# Reading the interface between a minibinder and a tyrosine phosphatase

The surface this binder covers, on a protein-tyrosine-phosphatase from Eubacteriales, is mostly helical. Leucines, a threonine and a methionine form a nonpolar patch, bordered by acidic side chains and a short glycine-containing loop. The binder has 63 residues and presents two helices to this surface.

Target sequence: MKKILFVCHGNICRSPMAEYVMKDLVKKTGLEAEFQIASAATSREEIGNPVYPPARRKLAEHGISCEGHAARQLRNRDYEEYDLLIGMDKANLHNMFRICGGDFNNKMHLLLEYAGRPDQEVADPWYTGDFDSTWQDVLEGCEGLLDNLM

Starting binder sequence: QTVAEMIPILQRKIEETQDRIAYYEKNYPGDAKIDKKIRDLKRLLRYLHKLLAKQLRKQAAMQ

Predicted starting complex, target first:
Amino acid sequence: MKKILFVCHGNICRSPMAEYVMKDLVKKTGLEAEFQIASAATSREEIGNPVYPPARRKLAEHGISCEGHAARQLRNRDYEEYDLLIGMDKANLHNMFRICGGDFNNKMHLLLEYAGRPDQEVADPWYTGDFDSTWQDVLEGCEGLLDNLM
Amino acid sequence: QTVAEMIPILQRKIEETQDRIAYYEKNYPGDAKIDKKIRDLKRLLRYLHKLLAKQLRKQAAMQ
Repeated sequence: MKKILFVCHGNICRSPMAEYVMKDLVKKTGLEAEFQIASAATSREEIGNPVYPPARRKLAEHGISCEGHAARQLRNRDYEEYDLLIGMDKANLHNMFRICGGDFNNKMHLLLEYAGRPDQEVADPWYTGDFDSTWQDVLEGCEGLLDNLM
Repeated sequence: QTVAEMIPILQRKIEETQDRIAYYEKNYPGDAKIDKKIRDLKRLLRYLHKLLAKQLRKQAAMQ
């Protein structure tokens, strides 16, 4: 069992997109029983809110449901519970490091590192309005992540 | 979870994915919504082949 936590600022766009894309990917590859997948926010701004409607619609275009999602904040104890904590951008990594009190076990990584793009970030579609680019980045990252873990 | 366990799982998923593509191509030629599903399935199929190839290389390297 590999436990993966995707993290972004609000937990309503990027990190839940990654969560549900990864859940769908492990299901379609027959590997669902091998993974526990979740997401969280570095902020409290959106606690309790569902996936942002444009992100939900993007997932639905590819047959992926995100029903039941409620944004939650990353906790210090998540560091011990999860094997990997995957941020979308460098600000996420900085805040994850602060919230968890360090990264002594080298669990914190950028998503796109797994897509062979280690210095690149998943831009925040809340500000860019570009959910197509976010979809592509998240899919590539999740495919690379699963490949790396096999 | 082992290489030996993963290979038959991936082989089954490849077969299932191929069957779904063939079904859609036969029964819904030119349908824009179905074409999108076919593209997604073909991407998945390529990805499954990549995963299987990796597991087969690992198997060949084991003593």

All structures and effects on binding described here are computational predictions, not measurements. Each mutant is made from, and compared with, the parent sequence, meaning the highest-ranked design up to that point.

## The middle of the second helix

With binder Tyr47 to Arg and Lys54 to Val introduced, predicted affinity falls sharply. In the parent sequence, Tyr47 rests against target Leu25, Thr29, Glu143 and Leu146 and hydrogen-bonds to the backbone of Glu143 and Asp147. Binder Lys54 also bonds to the Asp147 backbone. The mutant cannot be placed reliably on the target, and this pair alone cannot tell us which swap is responsible.

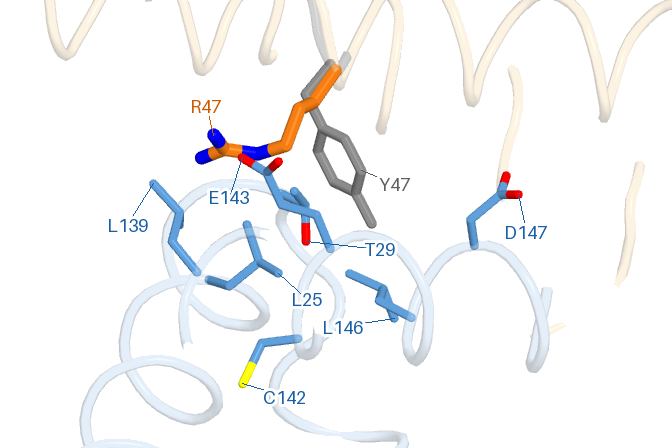
Binder Tyr47 to Arg is overlaid on the parent pose near target Leu25, Thr29 and Leu146, with the old side chain gray, the new one orange and target residues blue. Each close-up shows one of several predicted models, with close polar atoms joined by dashes; the discussion ignores those that don't recur across predictions.

For Tyr47 to Arg alone, the computed result is a large loss relative to the parent sequence. Again no dependable binding arrangement emerges, so this swap is damaging even with Lys54 intact. Arginine probably brings a charge into a spot that suits a nonpolar ring, despite the acidic residues nearby.

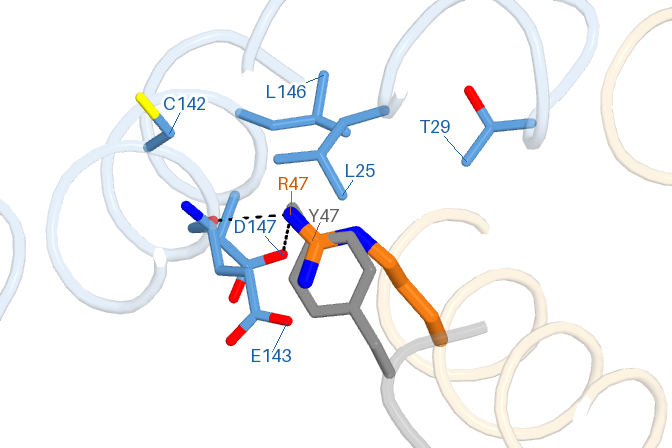
Binder Tyr47 to Arg is shown with target Leu25, Thr29, Glu143 and Leu146.

As long as it carries Tyr47 to Ser, the binder is expected to fall far short of the parent sequence. Its position on the target becomes uncertain. Serine keeps a hydroxyl but is likely too short to reach either the nonpolar patch or tyrosine's hydrogen-bond partners. The starting design remains the parent sequence.

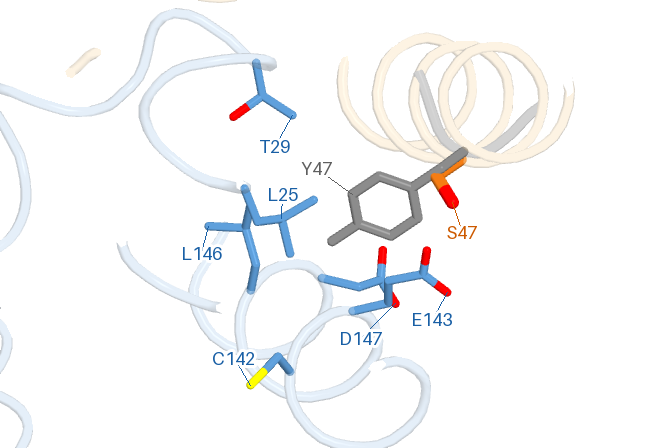
Binder Tyr47 to Ser is overlaid on the parent pose beside target Leu25, Thr29, Glu143 and Leu146.

## The amino end and the target's glycine loop

Binder Ile9 to Thr improves predicted binding. Both side chains sit on the first helix against target Gly30, and elsewhere binder Lys54 gains a salt bridge to target Asp147. Threonine keeps isoleucine's branched shape while being smaller and more polar, which may suit the exposed backbone of a loop. Thr9 is carried forward.

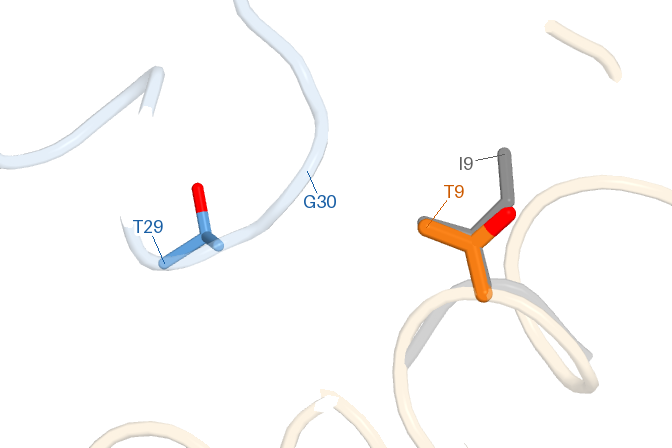
Binder Ile9 to Thr is shown with target Thr29 and Gly30.

Binder Gln1 to Met is favorable for modelled binding. In the loop that begins the chain, either residue lies against target Glu34 and hydrogen-bonds to it through the backbone. These unchanged contacts do not explain the gain. Met1 joins the parent sequence.

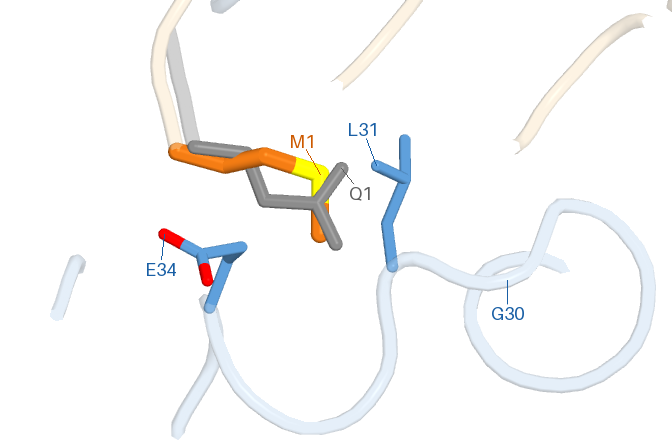
Binder Gln1 to Met is shown with target Gly30, Leu31 and Glu34.

Here is the takeaway for binder Thr9 to Gly with Leu44 to Ile: predicted binding deteriorates. Gly9 no longer holds against target Gly30, while Ile44, on the second helix, meets target Lys28 as leucine does. Binder Leu51 and Gln55 also lose their packing against target Met150. Glycine may loosen the first helix, or isoleucine may fit less well, but neither swap is tested alone. Both are dropped.

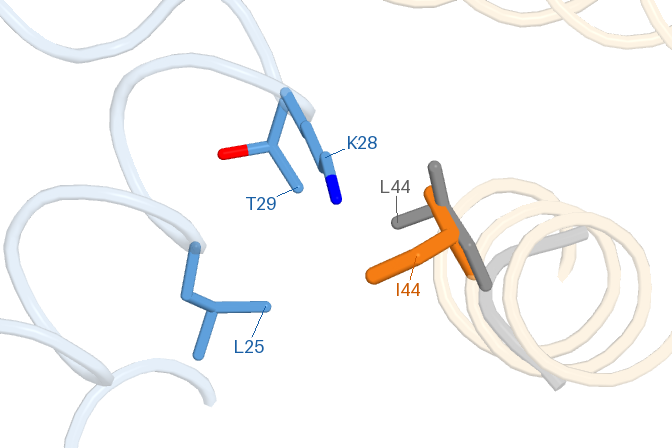
Binder Leu44 to Ile is shown with target Leu25, Lys28 and Thr29.

## Along the nonpolar face

With binder Leu51 to Asn introduced, computed affinity drops steeply. Leu51 lies one helical turn beyond Tyr47 and touches target Thr29, Asp147 and Met150, whereas the mutant has no well-defined docking. Asparagine is close to leucine in size, so the likely problem is burying a polar amide without suitable hydrogen-bond partners.

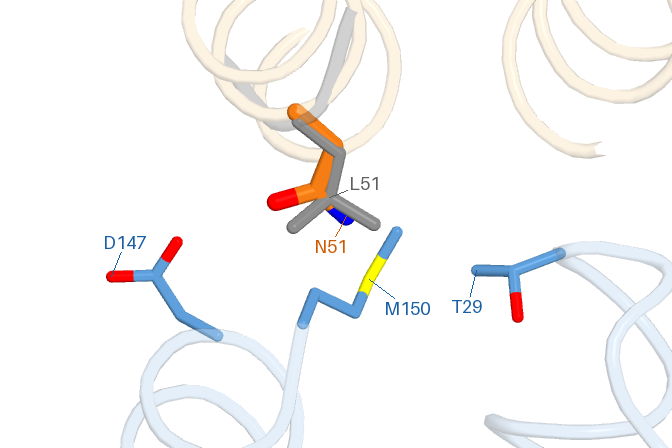
Binder Leu51 to Asn is overlaid on the parent pose near target Thr29, Asp147 and Met150.

For binder Tyr47 to Met combined with Leu51 to Asn, the predicted result is a large loss against the parent sequence. Both original residues lean on target Thr29, and their replacements cannot be positioned with confidence. Because Asn51 is already very damaging alone, we learn little about methionine at position 47. Neither swap is kept.

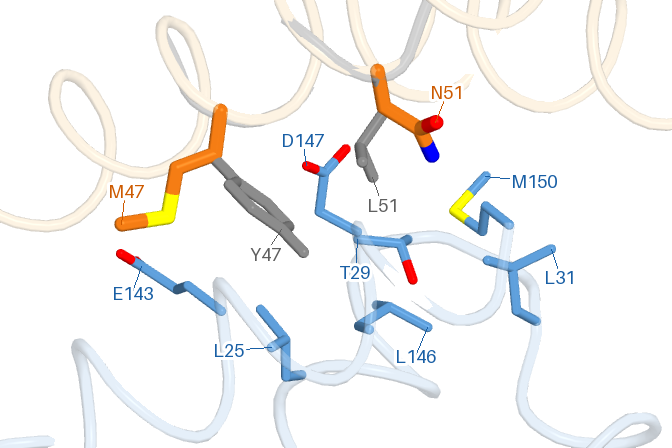
Binder Tyr47 to Met and Leu51 to Asn are overlaid on the parent pose near target Leu25, Thr29, Leu146 and Met150.

As long as Tyr47 to Phe is included, the binder is expected to outbind the parent sequence. The ring still meets target Leu25, Thr29, Glu143 and Leu146. The hydrogen bonds to the target backbone disappear with the hydroxyl, and the salt bridge from binder Lys54 to target Asp147 is lost too. This suggests that the ring is what matters: a buried hydroxyl must give up water, and its new bonds do not always repay that cost. Phe47 is carried forward.

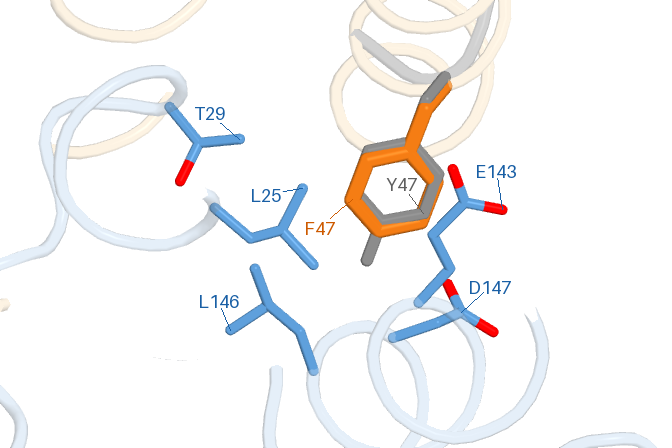
Binder Tyr47 to Phe is shown with target Leu25, Thr29, Glu143, Leu146 and Asp147.

## The flanks of the site

Binder Lys36 to Val has essentially no effect on predicted binding. Lys36, early in the second helix, pairs with target Glu61 in the starting model but has no consistent partner in the current parent sequence. Valine only grazes target Glu61 and His62. A salt bridge that comes and goes between models probably contributes little. Lys36 stays.

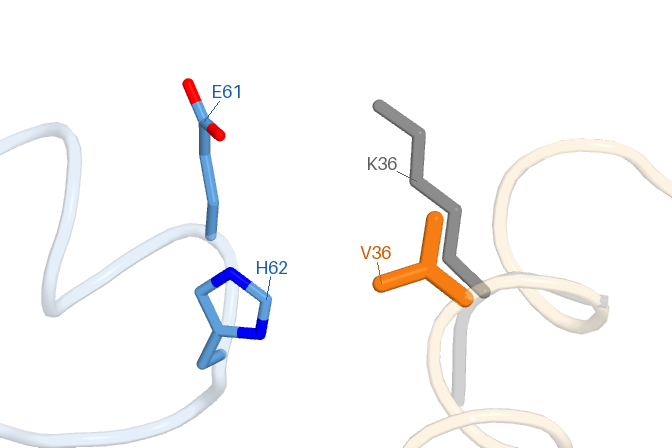
Binder Lys36 to Val is shown with target Glu61 and His62.

Binder Leu44 to Tyr is strongly unfavorable for modelled binding. Leu44 lies against target Lys28, whose long hydrocarbon stem can serve as a nonpolar surface. With tyrosine there is no trustworthy model of the complex, perhaps because the larger, rigid ring crowds the space between the proteins. Leu44 stays.

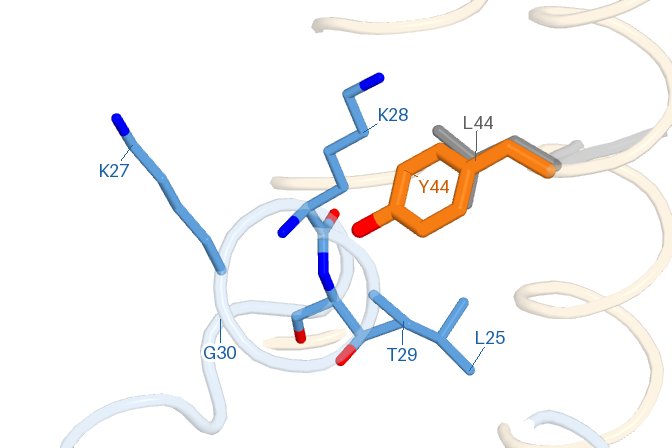
Binder Leu44 to Tyr is overlaid on the parent pose near target Leu25, Lys28 and Thr29.

The takeaway for binder Lys13 to Asp is that computed binding deteriorates severely. From the first helix, Lys13 stretches across target Lys28, Thr29 and Gly30, while the mutant finds no convincing placement. Aspartate lacks that reach, and its negative charge may be unwelcome near the backbone carbonyls where the target helix ends. Lys13 is retained.

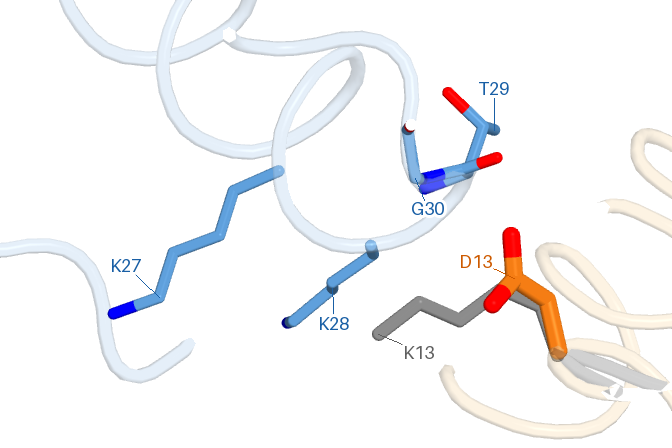
Binder Lys13 to Asp is overlaid on the parent pose near target Lys28, Thr29 and Gly30.

With binder Met6 to Ile and Leu41 to Asp introduced, predicted affinity rises. Met6 only brushes target Leu31 and Met150, whereas Ile6 settles against both, and binder Lys54 gains contact with Met150 as well. Position 41, on the second helix, has no lasting target contact before or after. Closer nonpolar packing is a plausible explanation, but no mutant separates the two swaps, so the credit belongs to the pair. Both enter the parent sequence.

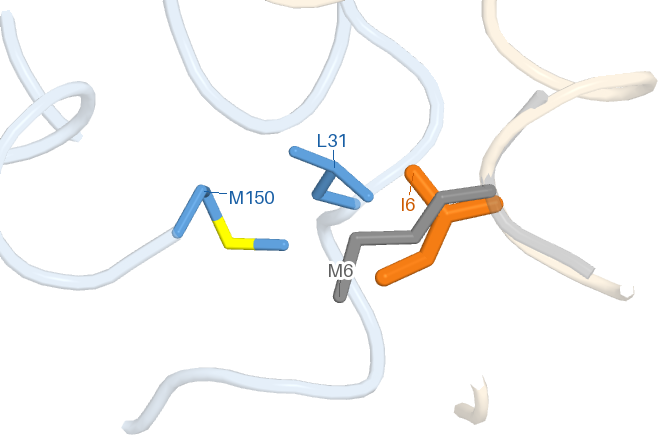
Binder Met6 to Ile is shown with target Leu31 and Met150.

For binder Tyr24 to Asn, the computed result is rough parity with the parent sequence. Neither residue at this first-helix position engages the target consistently, which probably explains why such a change in size matters so little. Tyr24 stays.

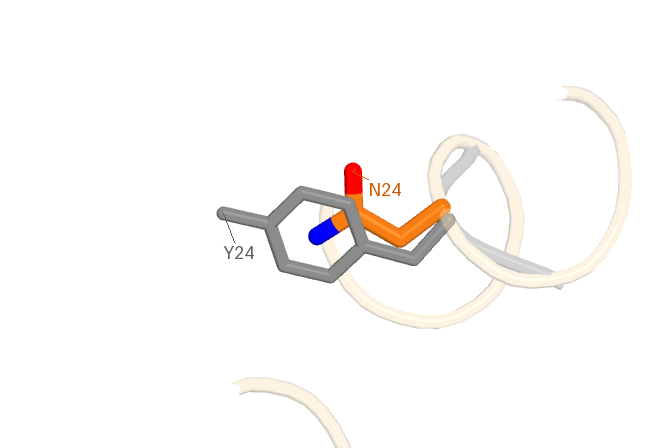
Binder Tyr24 to Asn is shown with no target residue near enough to draw.

## Facing the target's carboxy-terminal helix

As long as it carries Phe47 to Ala, the binder is expected to underperform the parent sequence. Alanine gives up the ring's contacts with target Leu25, Thr29, Glu143 and Leu146. Its neighbors adjust: binder Arg43 gains a hydrogen bond to target Gln136 and packing against Glu143, while binder Leu51 trades target Asp147 for Leu146. These shifts apparently do not make up for the missing ring, and Phe47 stays.

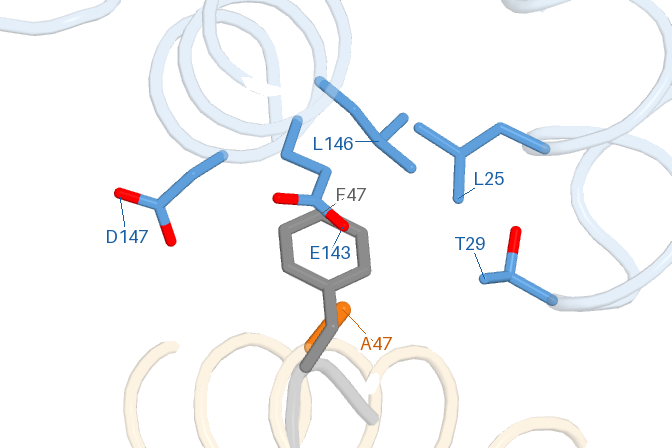
Binder Phe47 to Ala is shown with target Leu25, Thr29, Glu143 and Leu146.

Binder Arg43 to Phe greatly weakens predicted binding. Arginine rests on target Leu139 and forms a salt bridge with Glu143, whereas phenylalanine merely lies against Glu143. Binder Ile6 also loses target Leu31, and binder Lys13 loses target Lys28. An uncharged ring cannot pair with the acid, and the distant losses suggest that the whole binder shifts. Arg43 is retained.

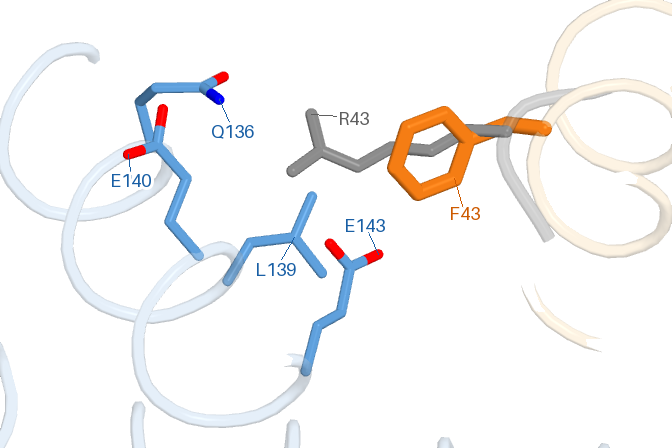
Binder Arg43 to Phe is shown with target Gln136, Leu139, Glu140 and Glu143.

## The interface as a whole

The top-ranked design carries Gln1 to Met, Met6 to Ile, Ile9 to Thr, Leu41 to Asp and Tyr47 to Phe. It is predicted to bind far better than the starting design, and its interface is modelled with confidence.

Final binder sequence: MTVAEIIPTLQRKIEETQDRIAYYEKNYPGDAKIDKKIRDDKRLLRFLHKLLAKQLRKQAAMQ

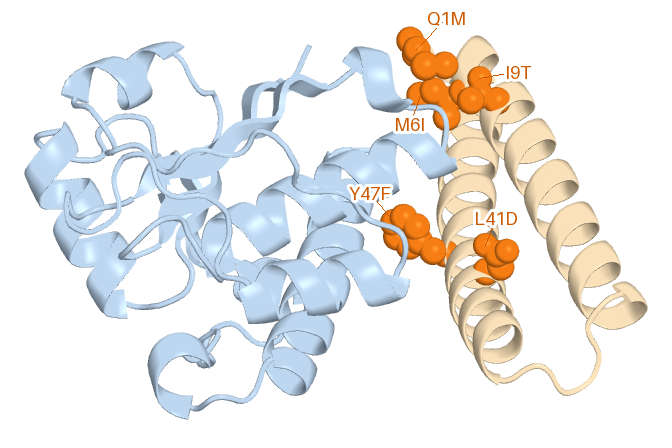
The final complex is shown with the target pale blue, the binder pale orange and the side chains that differ from the start as orange spheres.

The predictions favor a nonpolar center on the binder's second helix: phenylalanine at 47 over target Leu25, Thr29 and Leu146, with leucine at 51 against Thr29 and leucine at 44 against Lys28. Beside that center they favor long, positive side chains, with binder Arg43 pairing with target Glu143 and binder Lys13 spanning the entrance to the glycine loop.

Toward the binder's amino end, they favor methionine at 1, a small, polar threonine at 9 and, tested only together with Asp41, isoleucine at 6 against target Leu31 and Met150. Binder positions 24 and 36 each tolerate the one swap tried.

The predictions argue against a small or charged residue at binder position 47, a polar amide at 51, a bulky ring at 44, a short acid at 13 and an uncharged ring at 43. On this surface, they reward covering the nonpolar patch with side chains of fitting size and keeping charge at its rim.